An antibody Fv against the ribonuclease VapC

The starting design was an antibody Fv that lay across several helices and adjoining loops of the ribonuclease VapC from an Actinomycetes bacterium. All binding outcomes here were predicted from complexes that were themselves modeled, and nothing was measured.

Target sequence: MKGLVLDASLALEWFSDAASPASLAKRALLDEHVVLVPHLWRFEVMNAVTVWLRRGAVTQAHASWLLTELLSLPFAVVEEGDPEAILGLAHEHRLTACDAAYLHVAMMSGEPLATLDRALHKAAIAVGVTCL

Starting design: VH: EVQLQQSGPELVKPGASVKMSCKASGYDFTFRFMHWVKQKPGQGLEWIGFIFPFRGKAKYNEKFKGKATLTSDKSSSTAYMELSSLTSKDSAVYYCARSLDIGFALAYWGQGTTLTVSS VL: DVLMTQTPLSLPVSLGDQASISCRSSQSLVNNYGNNFLEWYLQKPGQSPKLLIYKASNRASGVPDRFSGSGSGTDFTLKISRVEAEDLGVYYCFQTYHFPLTFGGGTKLEIK

This is the structural model for those sequences.
């Protein structure tokens, strides 16, 4: 089965009523790929749930259910790699370090990247990573 | 547009079981809570529980544990509720309802399934 | 279980009147961020319930601005500034903060 690096923001968008048709269509990639994510994935999920709590979208008990479901996704958690390489990607392509970590995982693994973030998409093209 | 289409009325005898359905369309069924609500004739509303279709986990009001079983089928975007060991007290209209976004505000409701338990 | 007490049970009105419906919870419904997990629904005869208000004061999509919700913690109010014929039915409050989720007993809005 082919690998795929999945941008957390894309996966988290699936929970929104405002999710675009393009975003929802990419959910099918989970059926065809082994999903790779950096360790920071856990913290991005926790942060999203924290934001939902602050906005009153969910209660604490609610959030516990969602956190469990999201962290139970069958994703392979992989090492991000060299911090200096990630810093260089972030600086060169004007990415956050978090976005650069996803890009770096895609570069190291040789797997494509799924994202709808324009900056991350552009950076992926520039470094020869296929975007799905 | 979000639509929840429930199965038709059921007339059953005491002691039997019934399985009713709620077919969803117009949204991603996998990542939304689906709730079930009971309304006895001329009475108020009572929350039965919810299911989160992604892994099919359900949470029940304790009053309905052992009575109701919630399941879902992601491939058909359909939620199911099975009621067992039926008695006349189970005669009611049963609604499925989808939460607003990721919360528990019940923004979308099915048309209801009327269950009559009669000897 | 959180007990949700609605008053009055029946509210006779004339069209154009202001209506006010109260909902009291046996436990607080406000979180540490000031969000109240209280909804209001209207059920018209022969129809499914319809969401009117969520988080105590936010109108759901398509709900007229003559509906307003207020309150915090344990005491909540739904107001209808000018009752129209389409507003008649049974109003329910619903709390989503504590399991099990619980509805109020209902308030029937009806013509005098």
């Amino acid at each position: 089965m082919k690998g795929l690096v999945l941008d957390a923001s894309l996966a988290l968008e699936w929970f929104s009523d405002a999710a675009s048709p393009a975003s929802l269509a990419k959910r099918a990639l989970l059926d065809e790929h082994v999903v790779l994510v950096p360790h920071l994935w856990r913290f991005e999920v926790m942060n999203a749930v924290t934001v939902w709590l602050r906005r009153g979208a969910v209660t604490q008990a609610h959030a516990s259910w969602l956190l469990t479901e999201l962290l139970s996704l069958p994703f392979a958690v992989v090492e991000e790699g060299d911090p200096e390489a990630i810093l260089g990607l972030a600086h060169e392509h004007r990415l956050t370090a978090c976005d650069a970590a996803y890009l770096h995982v895609a570069m190291m693994s040789g797997e494509p990247l799924a994202t709808l973030d324009r900056a991350l998409h552009k950076a992926a093209i520039a470094v020869g990573v296929t975007c799905l | 547009e979000v639509q929840l289409q429930q199965s038709g009325p059921e007339l059953v005898k005491p002691g039997a079981s019934v399985k009713m359905s709620c077919k969803a369309s117009g949204y991603d069924f996998t990542f939304r809570f689906m709730h079930w609500v009971k309304q006895k004739p001329g009475q108020g509303l009572e929350w039965i529980g919810f299911i989160f279709p992604f892994r099919g986990k359900a949470k029940y009001n304790e009053k309905f544990k052992g009575k109701a079983t919630l399941t879902s089928d992601k491939s058909s975007s359909t939620a199911y509720m099975e009621l067992s060991s039926l008695t006349s007290k189970d005669s009611a209209v049963y609604y499925c309802a989808r939460s607003l976004d990721i919360g528990f505000a019940l923004a979308y409701w099915g048309q209801g399934t009327t269950l009559t338990v009669s000897s | 279980d959180v007990l949700m007490t609605q008053t009055p049970l029946s509210l006779p009105v004339s069209l154009g009147d202001q209506a006010s419906i109260s909902c009291r919870s046996s436990q607080s419904l406000v979180n540490n961020y000031g969000n109240n997990f209280l909804e209001w629904y209207l059920q018209k005869p022969g129809q499914s319930p319809k969401l009117l208000i969520y988080k105590a004061s936010n109108r759901a999509s398509g709900v007229p601005d003559r509906f307003s919700g207020s309150g915090s913690g344990t005491d909540f109010t739904l107001k209808i500034s000018r009752v129209e014929a389409e507003d008649l039915g049974v109003y329910y409050c619903f709390q989503t903060y504590h399991f099990p989720l619980t509805f109020g007993g209902g308030t029937k809005l009806e013509i005098k």

Residues are numbered sequentially along each chain. Heavy F31, F33, F50, F52 and I102 covered a largely hydrophobic surface that included target W14, F15, W52, W65 and L66. At its edges, heavy D28 formed a salt bridge with target R27, and heavy R32 and R98 with target D17. The light chain met the target from L53 to A61.

The first variant was heavy K57->R, in CDR-H2, where the lysine lay against target W65. It ranked better and became the working design. Arginine kept that contact and added a salt bridge to target E69, probably because its broad, charged tip could reach the acid while staying beside the ring.

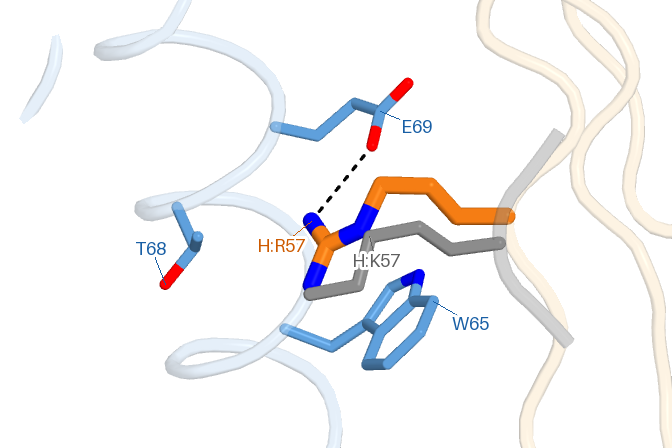
Heavy K57->R near target W65 and E69, with the old side chain gray, the new one orange and target residues blue. These views use one predicted model apiece and draw its polar contacts as dashes; the description keeps to bonds found in a majority of the models.

Heavy R57->L + light N35->Y replaced that arginine and a CDR-L1 asparagine that touched target G56 and hydrogen-bonded to the R54 backbone. The variant ranked far worse. It could not be placed reliably on the target, so its contacts were unknown, though leucine cannot form a salt bridge.

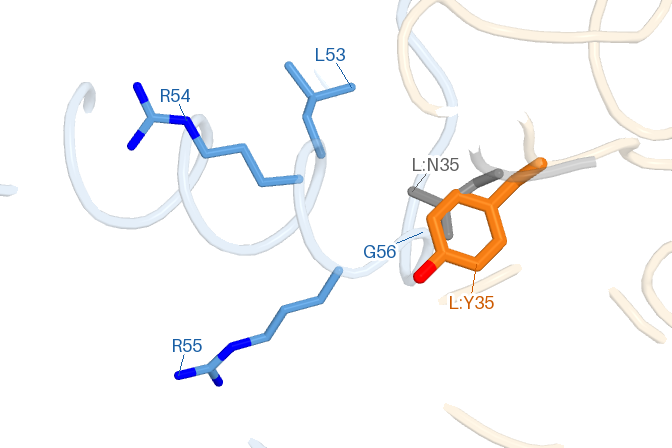
Light N35->Y beside target L53, R54, R55 and G56.

Heavy R57->L + light L101->P again exchanged the partner of target W65 and E69, along with a CDR-L3 leucine that had no consistent target contact. Computed binding fell sharply, again without a dependable model of the complex. The shared R57->L was a plausible cause, but proline could also have distorted its loop.

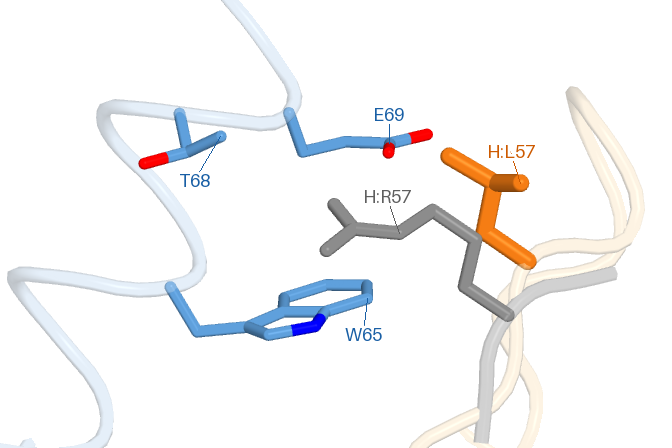
Heavy R57->L beside target W65, T68 and E69.

Heavy R57->N changed only the residue contacting target W65 and E69. It was predicted to bind worse. Asparagine still touched W65, but offered E69 a neutral hydrogen bond in place of the salt bridge, suggesting that a well-placed positive charge mattered.

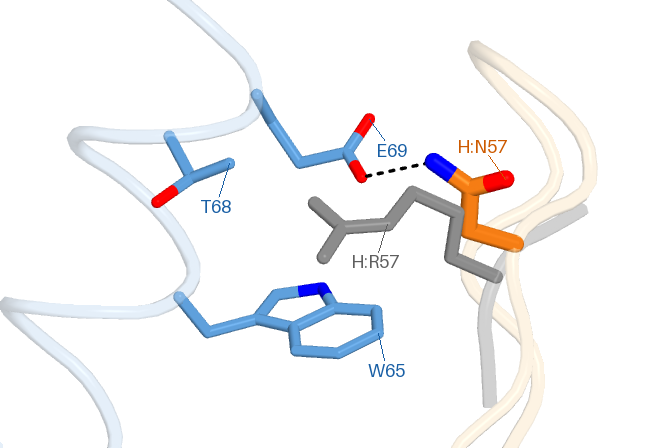
Heavy R57->N with target W65, T68 and E69.

Light N31->I + F37->H altered two CDR-L1 residues: N31 grazed target L53, and F37 rested on G56, V58 and T59. The pair was predicted to be very harmful. No trustworthy binding arrangement emerged, so contacts could not explain the drop.

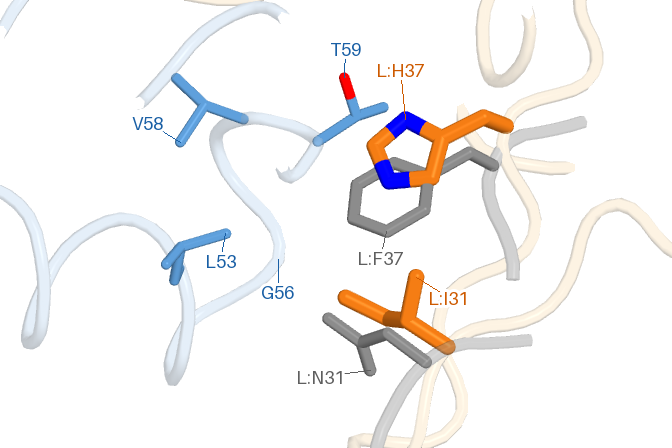
Light N31->I + F37->H near target L53, G56, V58 and T59.

Heavy D28->E + F104->M changed the CDR-H1 partner of target R27 and a CDR-H3 ring lying against target H62. The pair was predicted to be harmless but no help, and was not kept. Glutamate preserved the salt bridge and touched target L24, while methionine still met H62, so both apparently filled the old roles.

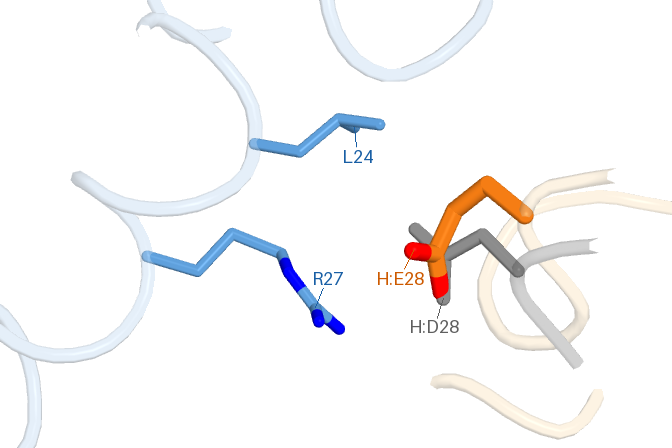
Heavy D28->E beside target L24 and R27.

Heavy F52->Y + F104->W enlarged a ring touching target F15 and E69 and the one touching H62. This variant ranked worse. Tyrosine added contacts with target W65 and L66, while tryptophan left H62 for V58 and T59, and heavy R55 lost contacts with target E69. The extra bulk may have disturbed the fit, though neither mutation could be singled out.

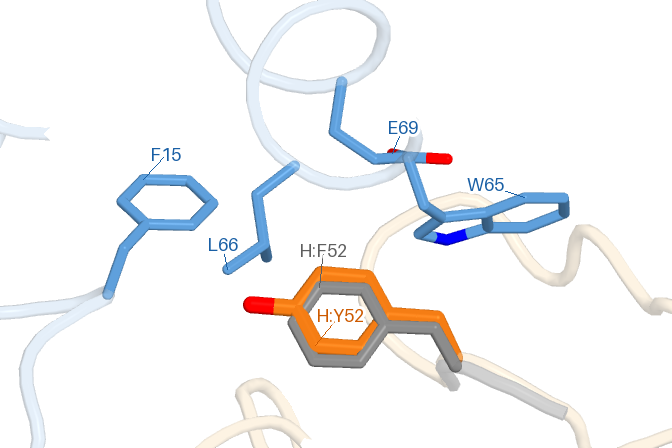
Heavy F52->Y among target F15, W65, L66 and E69.

Heavy G103->S + F104->L changed neighbors in CDR-H3: the glycine shared a backbone hydrogen bond with target A57, and the phenylalanine contacted H62. Computed binding went up, and both mutations entered the working design. Serine touched target V58 and H62 and hydrogen-bonded to the T59 backbone, while leucine only brushed G56, A57 and T59. Serine may have taken over some of the ring's role, but the mutations were not tested separately.

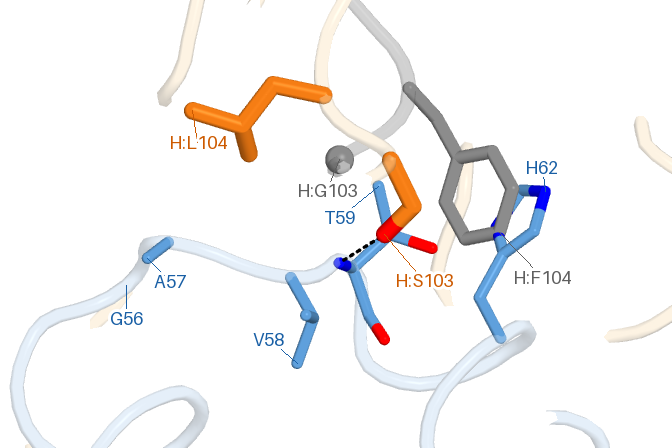
Heavy G103->S + F104->L near target G56, A57, V58, T59 and H62.

Heavy R32->K + R55->S replaced two arginines. R32 formed a salt bridge with target D17 and hydrogen bonds to the backbone from W14 to S16; R55 paired with target E69 and contacted S72 and L73. The variant was predicted to bind better and became the working design. Lysine retained the D17 bridge and the F15 backbone bond, serine hydrogen-bonded to E69, and heavy R57 lost touch with target W65. The sparser contacts did not explain the gain, although serine may have eased crowding of positive charges around E69.

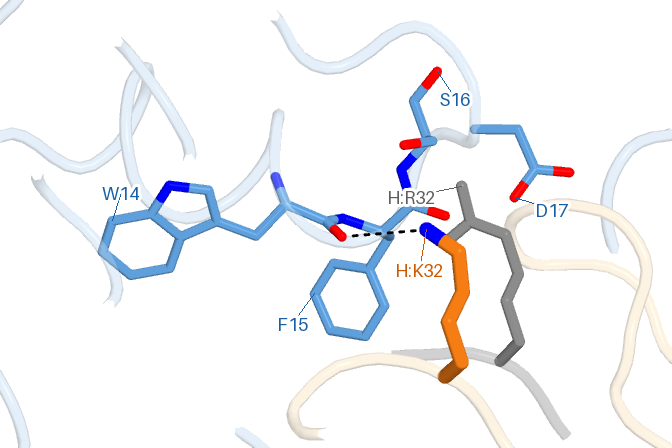
Heavy R32->K beside target W14, F15, S16 and D17.

Heavy S55->R + I102->V restored arginine in place of the serine bonded to target E69, and shortened a CDR-H3 residue nestled among target F15, W52, A57 and V58. The result ranked far worse. Arginine regained E69 and S72, but valine lost A57, heavy T30 left target R27, and heavy F54 left target L30. The restored salt bridge apparently could not offset the poorer fit.

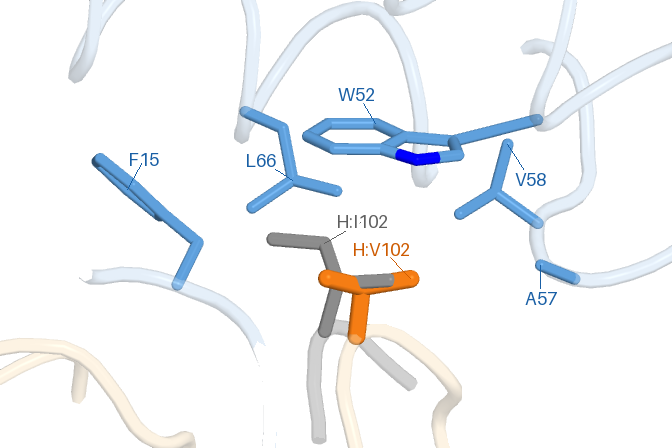
Heavy I102->V near target F15, W52, A57 and V58.

Heavy I102->V was then made alone, at the same site among target F15, W52, A57 and V58. It was predicted to be harmful, though less so than the pair. Valine again lost A57, and with one carbon fewer probably filled this hydrophobic pocket less well. The gap between the two variants suggested that arginine at heavy 55 carried its own cost.

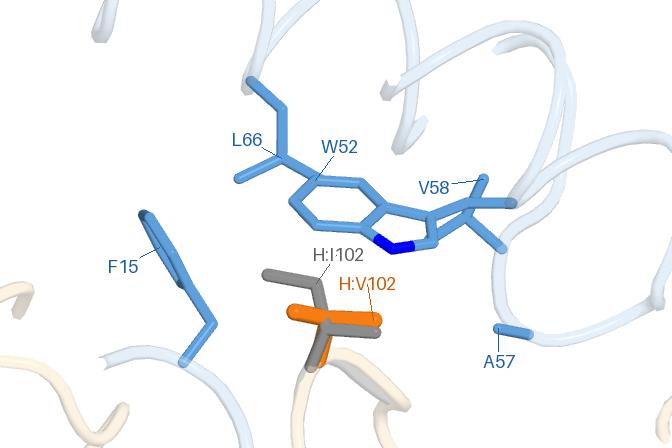
Heavy I102->V with target F15, W52, V58 and L66.

Light F37->T replaced a ring that now contacted target T59. Computed binding dropped steeply. Threonine still touched T59, but heavy-chain contacts shifted: I102 lost target A57, and H35 gained a hydrogen bond to target H62. The ring may have braced the neighboring CDR-H3, which would also fit the earlier variant containing F37->H.

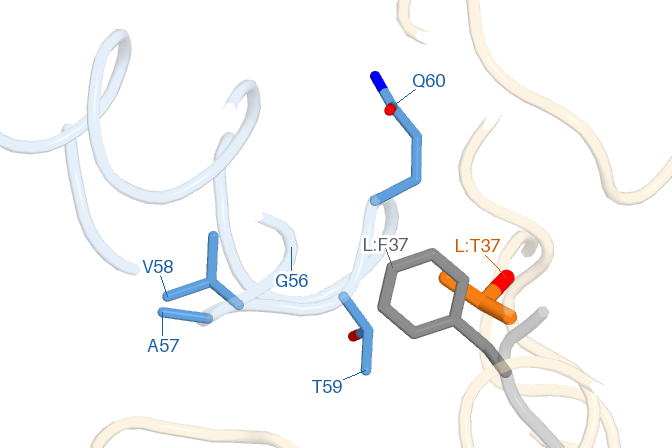
Light F37->T beside target G56, A57, V58 and T59.

Heavy F54->W + S55->N enlarged a CDR-H2 ring lying on target L30, L73 and F75, and the serine bonded to E69. The variant was predicted to bind far worse. Both new residues kept the same partners, so contacts gave no explanation; this corner may have had little room for larger side chains.

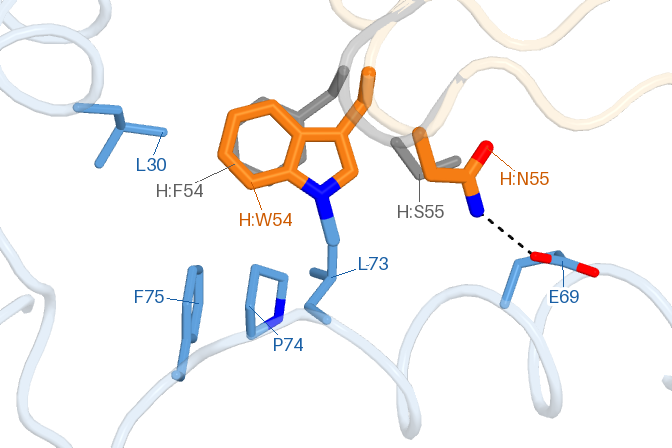
Heavy F54->W + S55->N near target L30, E69, L73 and F75.

Heavy S55->A + D101->R removed the hydroxyl bonded to target E69 and a CDR-H3 aspartate that hydrogen-bonded with target D17 despite their like charges. It ranked worse. Alanine hardly reached E69, and arginine contacted target A57 instead of pairing with D17. Lost hydrogen bonds at either site may have outweighed any relief from repulsion.

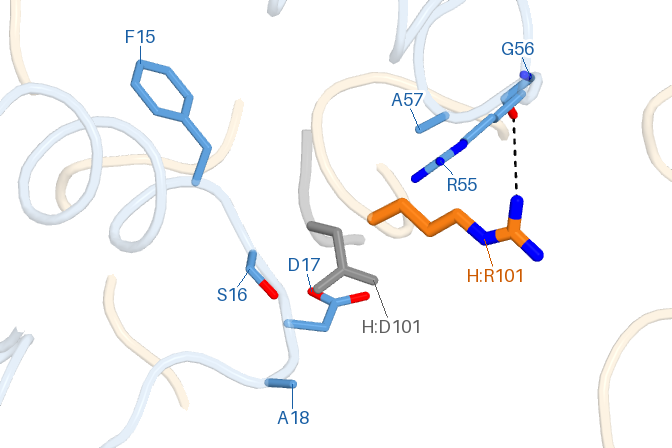
Heavy D101->R with target S16, D17, A18 and A57.

Light N35->Y was next tried alone, at an asparagine that by now only skimmed target L53 through G56. Computed binding was essentially unchanged, and the mutation was not kept. Tyrosine lay against target R55 and G56 and hydrogen-bonded to the R54 and R55 backbone, seemingly to little effect. This pointed to heavy R57->L as the likelier problem in their earlier pairing, although the working design had since changed.

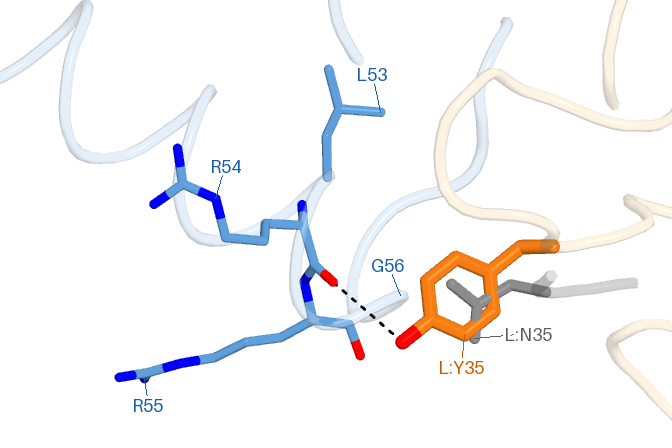
Light N35->Y along target L53, R54, R55 and G56.

Heavy F33->Y added a hydroxyl to a CDR-H1 ring set against target H62, W65 and L66. It was predicted to bind worse. Tyrosine hydrogen-bonded to H62 but lost L66, while heavy F52 lost target E69 and heavy I102 lost target A57. Accommodating the polar group probably loosened the surrounding hydrophobic fit.

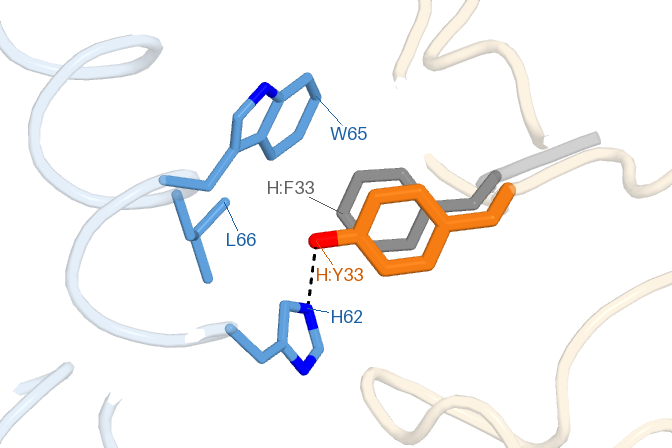
Heavy F33->Y beside target H62, W65 and L66.

The best design carried heavy R32->K + R55->S + K57->R + G103->S + F104->L, with the light chain unchanged. It ranked far better than the start, and its interface was modeled with confidence, although heavy S103 and L104 were not among its final contacts.

Final design: VH: EVQLQQSGPELVKPGASVKMSCKASGYDFTFKFMHWVKQKPGQGLEWIGFIFPFSGRAKYNEKFKGKATLTSDKSSSTAYMELSSLTSKDSAVYYCARSLDISLALAYWGQGTTLTVSS VL: DVLMTQTPLSLPVSLGDQASISCRSSQSLVNNYGNNFLEWYLQKPGQSPKLLIYKASNRASGVPDRFSGSGSGTDFTLKISRVEAEDLGVYYCFQTYHFPLTFGGGTKLEIK

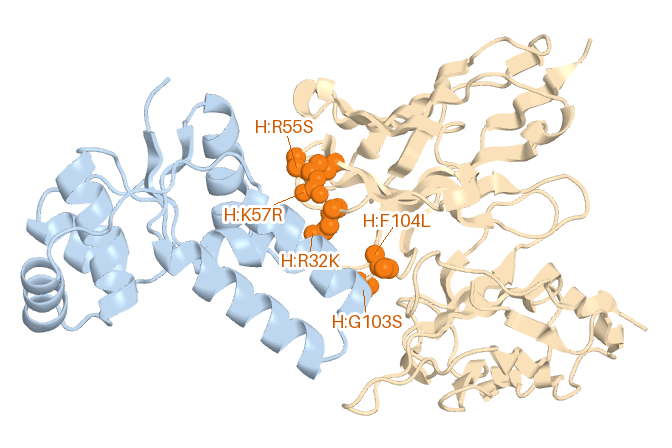
The final complex, with the target pale blue, the binder pale orange and side chains that differ from the start as orange spheres.

Against this target, the predictions favored a closely fitted hydrophobic center: isoleucine at heavy 102 among target F15, W52, A57 and V58, and phenylalanine at heavy 33 and light 37. Phenylalanines at heavy 31, 50, 52 and 54 completed the surface, though none was tested alone. Around it they favored arginine at heavy 57 and a small serine at heavy 55 for target E69. The best design also met target D17 with heavy K32, R98 and D101, and target R27 with an acid at heavy 28. The changes to avoid were removing the charge at heavy 57, shrinking heavy 102 or light 37, adding a hydroxyl at heavy 33 and, less certainly, adding bulk at heavy 52, 54, 55 or 104. Extra hydrogen bonds did not by themselves raise predicted binding.